Nanobody variants against molybdopterin synthase sulfur carrier subunit

The target is molybdopterin synthase sulfur carrier subunit: MCGSLGVRGAAPDERSVWWFFMTAQVLVLYFAKSAELTGRKEEELPDVPTPISSGDLWRLLLRRHPRLSALQHHVVLAVRQQYVAVGDQVVTLADGDEVAVVPPLSGG

The starting nanobody, numbered sequentially like the target: QLQLVESGGGLVQAGGSLRLSCTASGSTIRMGWFRQGPGKEREFVAYILTFSGETYYADSVKGRFTISRDNAKNTLYLQMNSLKSEDTAVYYCAAITFEEPPRPVWGKGTRVTVSS

This is the structural model for those sequences.
């Protein structure tokens, strides 16, 4: 069950259009260079579509913070403290979930 | 304002095939097809995540319908095979936009009539 109240029955519900439009409110955490590029350590994002590919999730962050493009191809996301490569991996988000932006460490 | 333009609806005999198209004027996170039959609520048919290409289908159409997307043309397709009278409906394209914030958009619909 996603974090949206009012989802009819178990998801997916083939007769309900509104699970296609499901969203979650997430807390984004910016570490290291990403905190510098965004100017903040954390940010609440309302209305993040779910399920969503990690690539699309990254695109949403880039639209909000274009300077994050400096990390393109080098960043990893962590959803609920599990690393997710930016790409085709699909994640399901619930209200209150944390999404961390984890840039590479030097010397790594 | 993202626009969705459907085409490809028409009259077809049971057992036949039809392909619907939907062209989006801008970037999307996901696109999908819904339908509304006479006297029925609008129901989910299929969707595709734009970036990953992952697809999902309603049970009533699995094995008969195929959703796909041509990224270069920003066009969503629904290939409908083995059509039944129960598939008669107005078919709507829908998308979640890549905007801040993301938002839903519906097309105007294209009518599909399956005759016995």
């Amino acid at each position: 069950m996603c974090g949206s109240l009012g989802v009819r029955g178990a998801a997916p519900d083939e007769r309900s259009v509104w699970w296609f439009f499901m969203t979650a409110q997430v807390l984004v955490l910016y570490f290291a260079k990403s905190a510098e590029l965004t100017g903040r350590k954390e940010e609440e994002l309302p209305d993040v579509p779910t399920p969503i590919s990690s690539g699309d999730l990254w695109r949403l962050l880039l639209r909000r913070h274009p300077r994050l493009s400096a990390l393109q191809h080098h960043v990893v996301l962590a959803v609920r403290q599990q690393y997710v490569a930016v790409g085709d991996q699909v994640v399901t988000l619930a209200d209150g979930d944390e999404v961390a932006v984890v840039p590479p460490l030097s010397g790594g | 304002q993202l626009q969705l333009v459907e085409s490809g609806g028409g009259l077809v005999q049971a057992g036949g095939s039809l392909r619907l198209s939907c062209t989006a004027s801008g970037s999307t996170i996901r696109m999908g097809w819904f339908r509304q039959g006479p006297g029925k609520e609008r129901e989910f048919v299929a969707y595709i995540l734009t970036f990953s290409g992952e697809t999902y289908y309603a049970d009533s159409v699995k094995g008969r319908f195929t959703i796909s997307r041509d990224n270069a043309k920003n066009t969503l397709y629904l290939q409908m095979n083995s059509l039944k009278s129960e598939d008669t409906a107005v078919y709507y394209c829908a998308a979640i936009t890549f905007e801040e914030p993301p938002r839903p958009v519906w097309g105007k619909g294209t009518r599909v009539t399956v005759s016995s």

Nothing here has been measured at the bench, and all structures and effects on binding are computed predictions.

What happens if the binder's glutamate 54 goes to tyrosine and isoleucine 96 to valine? Computed binding stays about level, so the starting design remains the parent, the best so far and the base for the next step. Position 54 gives up a faint contact with the target's Val90. The shorter Val96 keeps the target's Pro49 and trades Phe20 for Phe21, one hydrophobic neighbor for another.

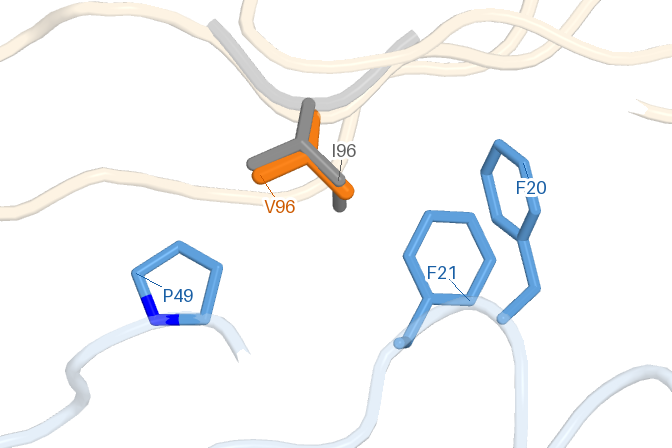
Isoleucine 96 to valine, with the old side chain gray, the new one orange and target Phe20, Phe21 and Pro49 blue. Only one of the repeated predictions is pictured each time, with dashes for its possible hydrogen bonds; some don't hold up in repeat predictions, and the text doesn't count them.

How does isoleucine 29 to lysine fare alongside proline 102 to tyrosine? The predicted effect is strongly negative. In the parent, Ile29 rests against the target's Pro49, Ile52, Asp56 and Leu60, and Pro102 also meets Pro49 and Leu60. A charge and a bulky ring may both suit this largely hydrophobic patch poorly, but the variant cannot be placed reliably, and neither swap can be blamed alone.

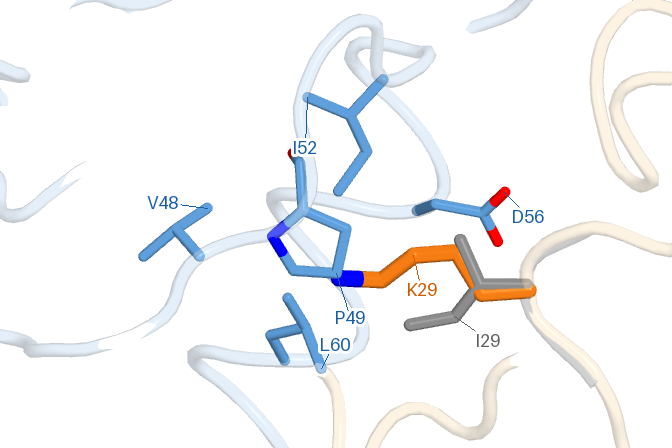
Isoleucine 29 to lysine, laid onto the parent's pose, near target Pro49, Ile52, Asp56 and Leu60.

What of threonine 28 to glutamate with isoleucine 29 to leucine? The pair is computed to be neutral and is not kept. Either residue at 28 only grazes the target's Arg59. Leu29 holds on to the target's Pro49 and Asp56 but loses Ile52 and Leu60, which suggests some tolerance for a differently branched hydrophobic side chain.

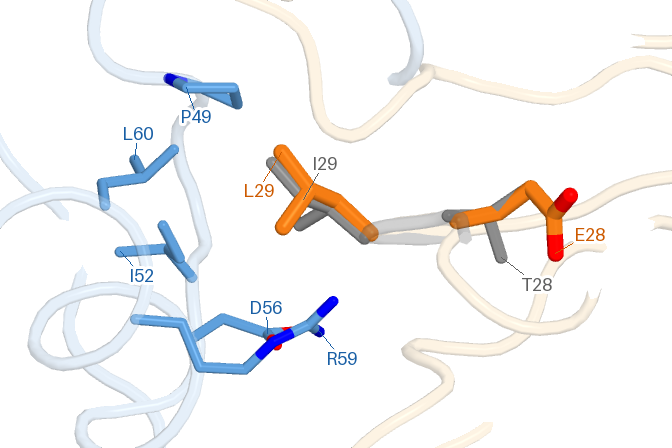
Isoleucine 29 to leucine and threonine 28 to glutamate, with target Pro49, Ile52, Asp56, Arg59 and Leu60.

Where does proline 104 to glutamine lead? The modelled interface is about as good as before, and the parent stays. Gln104 preserves proline's contact with the target's Phe21 and adds a hydrogen bond to its Ser4. Such a bond may bring little when both partners could otherwise bond to water.

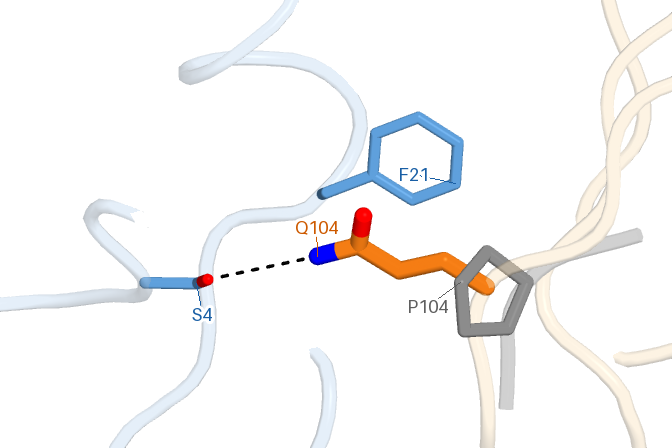
Proline 104 to glutamine, beside target Ser4 and Phe21.

What should we expect from phenylalanine 98 to leucine plus glutamate 100 to aspartate? Computed binding goes up, and this variant becomes the parent. Like the ring it replaces, Leu98 lies along a target helix at Arg59, Leu60 and Arg63, with a backbone hydrogen bond to Arg63. Asp100 retains the salt bridge to the target's Arg64 and now nestles against Arg63 and Arg64. The smaller side chains may fit this helix more closely, though the step does not separate their effects.

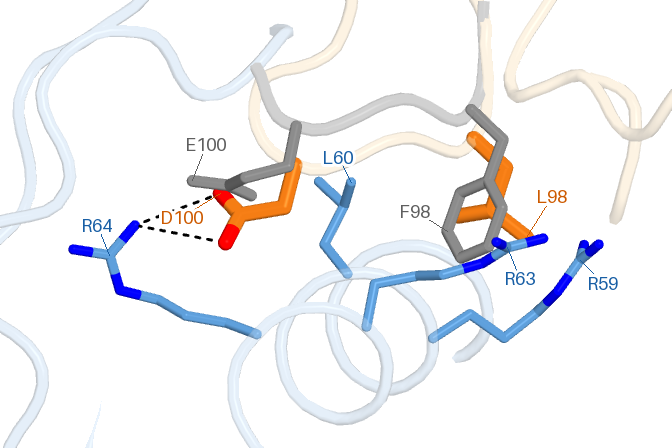
Phenylalanine 98 to leucine and glutamate 100 to aspartate, with target Arg59, Leu60, Arg63 and Arg64.

And if we take arginine 30 to phenylalanine? The modelled interface deteriorates sharply. Arg30 leans on the target's Phe20 and donates hydrogen bonds to the backbone of Phe20 and Pro51. Phe30 reaches the target's Pro49 and Pro51, but its ring cannot make those bonds. The pose shifts, and the binder's Ile96 and Trp106 lose the target's Phe20 and Phe21, respectively. Arginine probably holds the binder in register, and it stays.

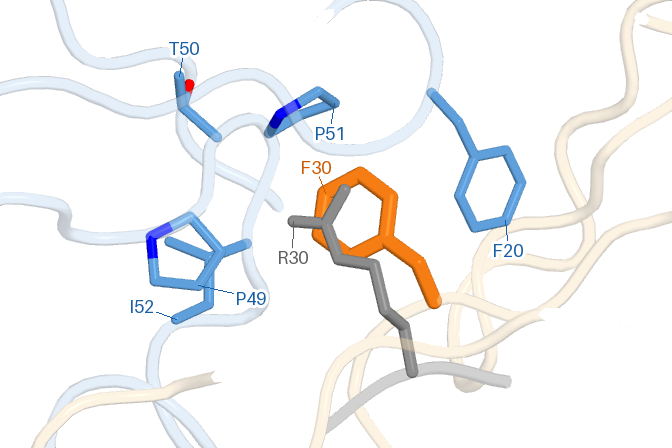
Arginine 30 to phenylalanine, among target Phe20, Pro49, Thr50, Pro51 and Ile52.

How about threonine 50 to tryptophan with leucine 98 to histidine? This step is expected to hurt. Despite its size, Trp50 only skims the target's Asp56 and Arg59. His98 still meets the target's Arg59, Leu60 and Arg63, but a hydrogen bond to the backbone of Arg59 replaces the one to Arg63. A polar ring may sit less well here than leucine, although tryptophan could share the blame.

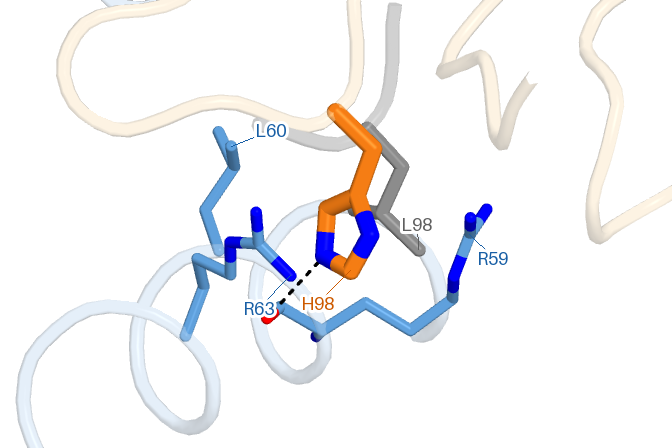
Leucine 98 to histidine, alongside target Arg59, Leu60 and Arg63.

What comes of phenylalanine 51 to tyrosine together with glutamate 54 to lysine? The predicted effect is positive, and both swaps are carried forward. Tyr51 keeps the target's Gly55, Asp56, Arg59 and Gly87, lets go of Ser53 and Asp88, and gains a backbone hydrogen bond to Asp56. Lys54, like the glutamate, hardly reaches the target's Val90, though its charge may suit a loop that carries Asp88. Elsewhere, the binder's Phe44 meets the target's Arg15, which also forms a salt bridge with the binder's Asp59.

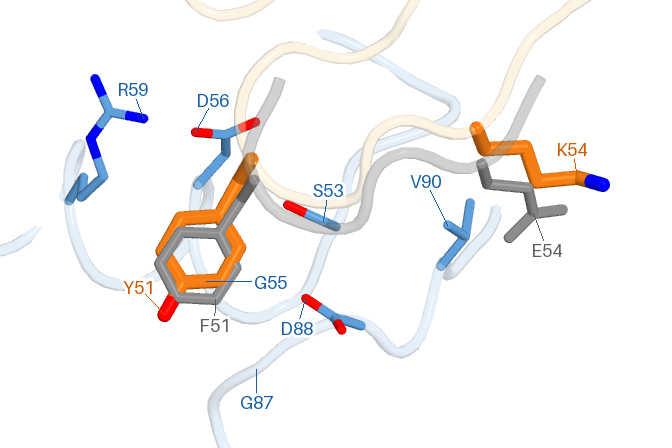
Phenylalanine 51 to tyrosine and glutamate 54 to lysine, with target residues including Asp56, Arg59, Asp88 and Val90.

What follows from aspartate 100 to glutamate with proline 104 to valine? Computed binding goes down, and neither swap is kept. Glu100 keeps both the packing and the salt bridge with the target's Arg64, and Val104 still meets the target's Phe21, so the contacts leave the drop unexplained. A preference for the shorter acid would fit both steps that changed position 100, but each involved a second swap.

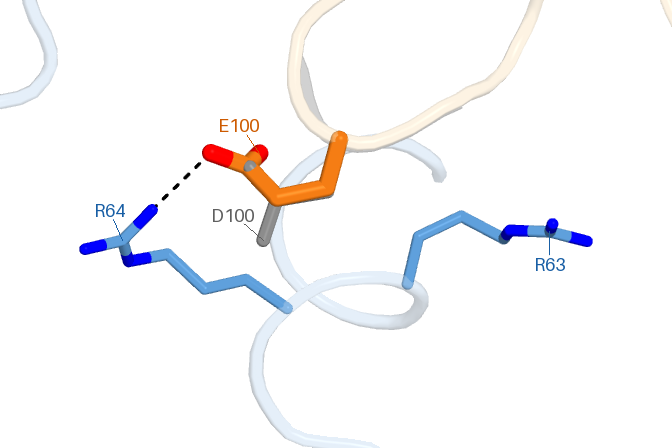
Aspartate 100 to glutamate, next to target Arg63 and Arg64.

What if we return tyrosine 51 to phenylalanine, leaving Lys54 in place? Computed binding hardly moves, and the parent keeps tyrosine. Phe51 covers much the same surface, while the backbone bond to the target's Asp56 and the binder's contacts with target Arg15 disappear. These seem dispensable, which points indirectly to Lys54 as the source of the earlier gain, although its contacts do not show why.

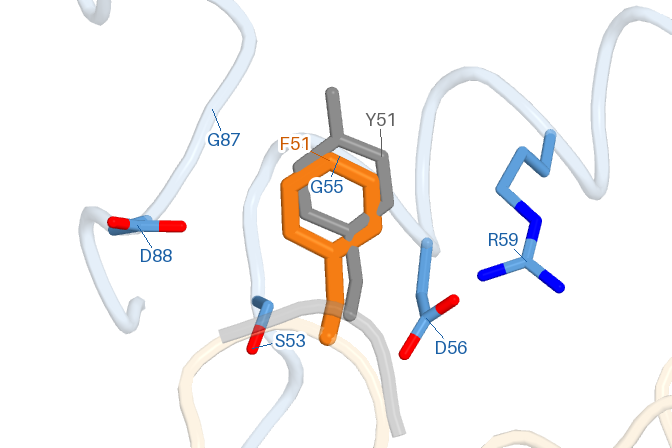
Tyrosine 51 to phenylalanine, with target Ser53, Gly55, Asp56, Arg59 and Gly87.

What does tyrosine 47 to phenylalanine do? The modelled interface improves, giving a new parent. Both rings press against Trp19 and Phe20 on a target helix, and removing the hydroxyl costs a hydrogen bond to Trp19. The contacts with target Arg15 go too, but the binder's Phe44 now meets target Trp19, and its Leu49 meets target Ile52. A plain hydrophobic ring may settle better against this aromatic patch, outweighing the lost bond.

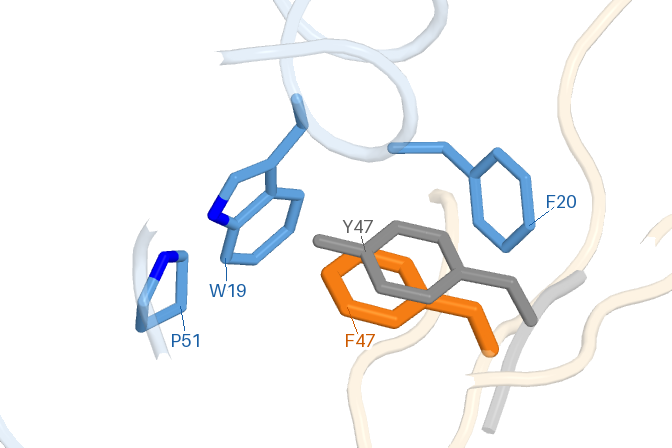
Tyrosine 47 to phenylalanine, against target Trp19, Phe20 and Pro51.

What happens when we take tyrosine 51 to glycine? The predicted effect is about nil, and the parent is unchanged. Gly51 gives up all the ring's packing against the target's Ser53, Gly55, Asp56, Arg59 and Gly87, keeping only the backbone bond to Asp56. The binder's Ser52 also loses its hydrogen bonds to target Ser53. New contacts elsewhere, with the target's Arg15 and Pro51, may compensate, or the ring may simply contribute less than its broad footprint suggests.

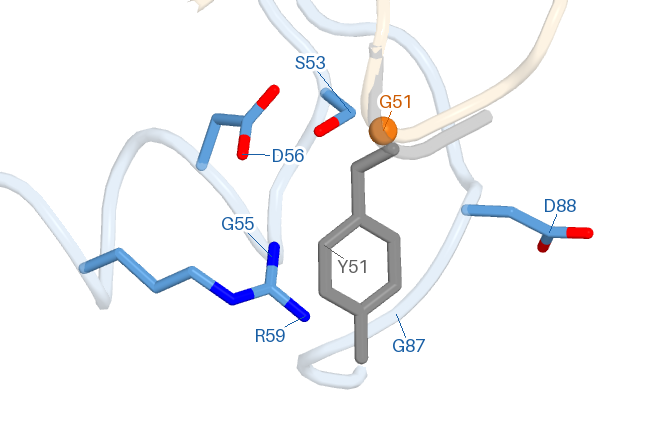
Tyrosine 51 to glycine, near target Ser53, Gly55, Asp56, Arg59 and Gly87.

And tyrosine 51 to histidine? This too is computed to be neutral, so tyrosine stays. His51 merely brushes the target's Asp56, Arg59 and Asp88, with neither the close packing nor the backbone bond of tyrosine. Since phenylalanine, glycine and histidine all serve about equally, position 51 appears permissive.

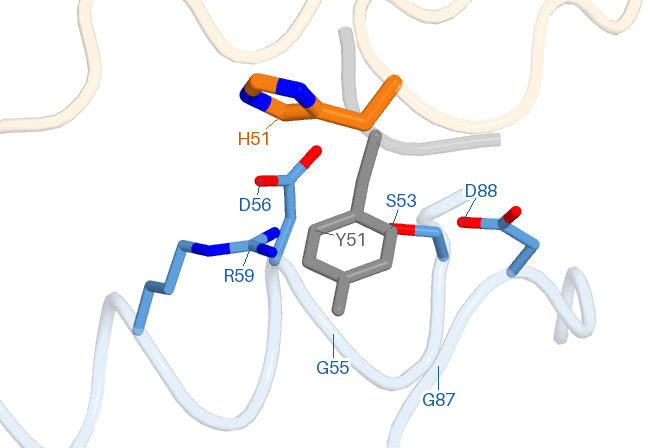
Tyrosine 51 to histidine, with target residues including Asp56, Arg59 and Asp88.

How does leucine 98 to aspartate fare? The swap is computed to be unfavorable and is dropped. Asp98 forms salt bridges with the target's Arg59 and Arg63 and keeps the backbone bond to Arg63, but it loses leucine's packing against Leu60 and Arg63. The binder's Ile29 and Leu49 also come away from target Ile52. Charge pairing apparently fails to repay the lost hydrophobic contact, even on a helix rich in arginine.

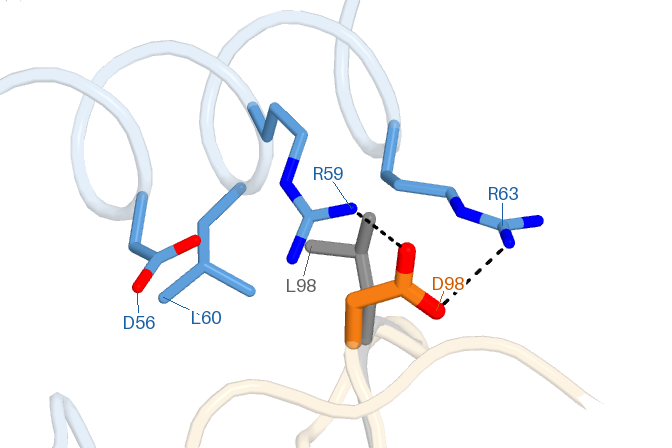
Leucine 98 to aspartate, with target Asp56, Arg59, Leu60 and Arg63.

What about serine 27 to threonine with leucine 98 to valine? The modelled interface deteriorates. Position 27 stays at the fringe of the target's Arg59 either way. Val98 is hydrophobic but shorter than leucine, and it retains only target Arg59, losing Leu60, Arg63 and the backbone bond. Insufficient reach at 98 is the likelier cause, though the swaps are not tested apart.

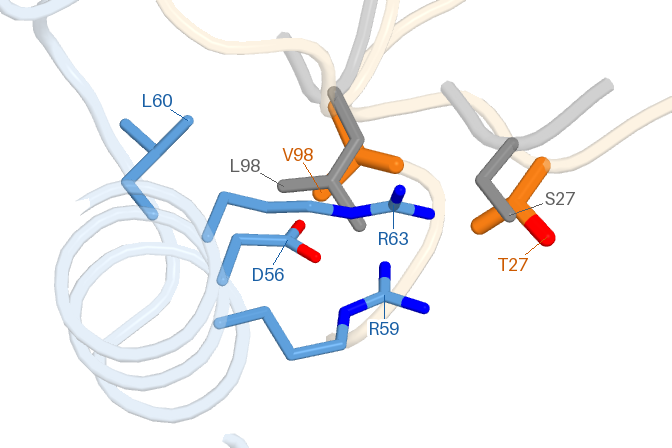
Leucine 98 to valine and serine 27 to threonine, with target Asp56, Arg59, Leu60 and Arg63.

Where do tyrosine 56 to isoleucine and leucine 98 to tyrosine take us? Computed binding goes down steeply. The binder's Ile56 keeps the target's Trp19 but loses Pro51. Tyr98 stays on target Arg59 and now packs and hydrogen-bonds with Asp56, abandoning Leu60 and Arg63. The binder's Phe44 and Leu49 also lose target Trp19 and Ile52, respectively. Packing thins in separate parts of the interface, so both swaps may contribute.

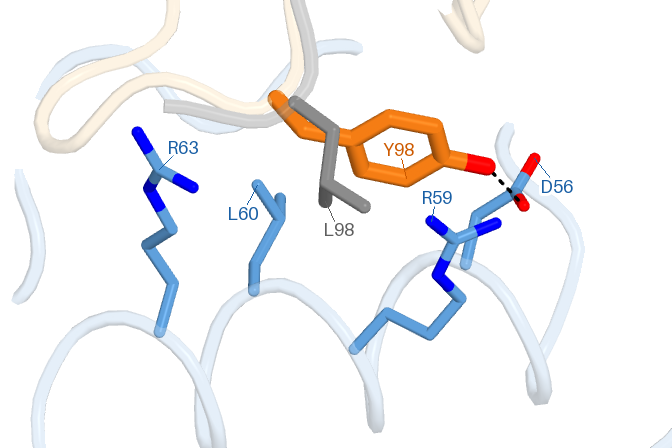
Leucine 98 to tyrosine, beside target Asp56, Arg59, Leu60 and Arg63.

What is the effect of isoleucine 29 to valine with leucine 49 to proline? The pair is expected to hurt, and the parent stands. Val29 keeps the target's Pro49 and Ile52 but falls short of Asp56. Proline at binder position 49 finds no lasting partner, where leucine met the target's Ile52 and Val90. Nearby contacts rearrange, including a new hydrogen bond from the binder's Thr50 to target Asp56. Lost hydrophobic packing is a plausible cause, and proline may also distort the backbone.

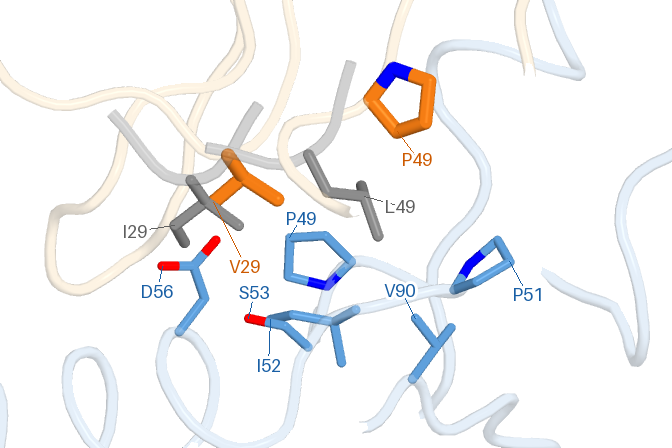
Isoleucine 29 to valine and leucine 49 to proline, with target residues including Pro49, Ile52, Asp56 and Val90.

What does threonine 28 to glutamate do on its own? It is expected to make little difference and is not carried forward. Thr28 only grazes the target's Asp56 and Arg59, and Glu28 makes no stable contact at all. The position seems too peripheral for the added charge to matter.

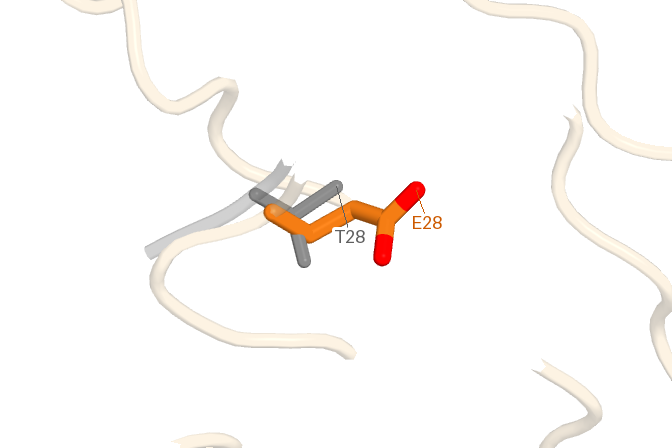
Threonine 28 to glutamate, with no target residue close enough to be drawn.

And what of serine 52 to alanine? The modelled interface holds steady, and serine remains. Ala52 keeps the contact with the target's Asp88 while losing both the side-chain and backbone hydrogen bonds to Ser53, and the binder's Tyr51 picks up Asp88 as well. Those bonds to a target loop appear to add little.

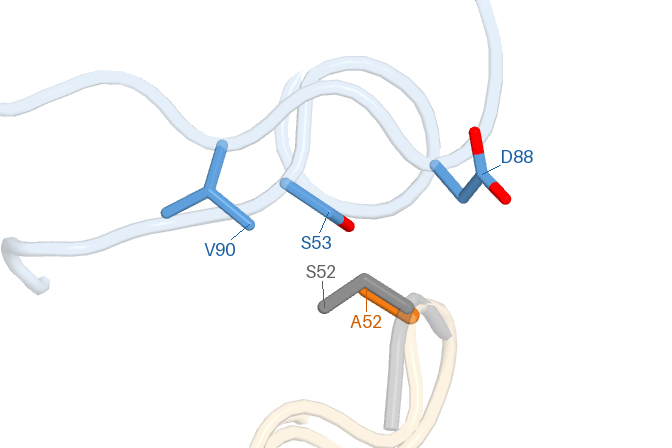
Serine 52 to alanine, near target Ser53, Asp88 and Val90.

The best design overall is therefore the parent that carries tyrosine 47 to phenylalanine, phenylalanine 51 to tyrosine, glutamate 54 to lysine, phenylalanine 98 to leucine and glutamate 100 to aspartate. Its computed binding is far better than that of the start, and its interface is predicted with confidence.

Its sequence is: QLQLVESGGGLVQAGGSLRLSCTASGSTIRMGWFRQGPGKEREFVAFILTYSGKTYYADSVKGRFTISRDNAKNTLYLQMNSLKSEDTAVYYCAAITLEDPPRPVWGKGTRVTVSS

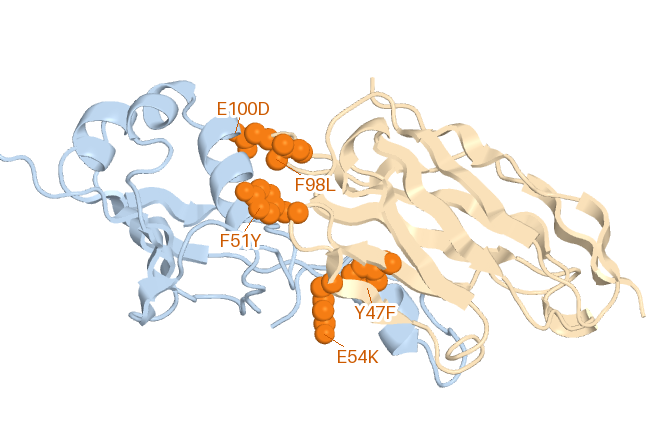
The whole final complex, with the target pale blue, the binder pale orange and the side chains that differ from the start as orange spheres.

So what does this target want from a binder? The predictions favor hydrophobic cover for the target's Trp19, Phe20 and Phe21, supplied by binder residues including Phe34, Phe44, Phe47, Tyr56, Ile96 and Trp106, with phenylalanine preferred to tyrosine at 47. They favor arginine at binder position 30, where it hydrogen-bonds to the target's backbone. Along the arginine-rich helix, they favor leucine at 98, reaching target Leu60 and Arg63, together with an acid at 100, probably aspartate, paired with target Arg64. Aliphatic side chains at binder positions 29 and 49 appear to suit the surface around target Ile52, and lysine seems preferable to glutamate at 54.

Binder positions 28, 51 and 52 tolerate the swaps tried. The predictions argue against phenylalanine at 30 and aspartate at 98. Less certainly, because these came in pairs, they also disfavor histidine, valine or tyrosine at 98, lysine at 29, proline at 49, isoleucine at 56 and tyrosine at 102. On this surface, they discourage giving up well-fitted hydrophobic packing for an extra salt bridge or hydrogen bond.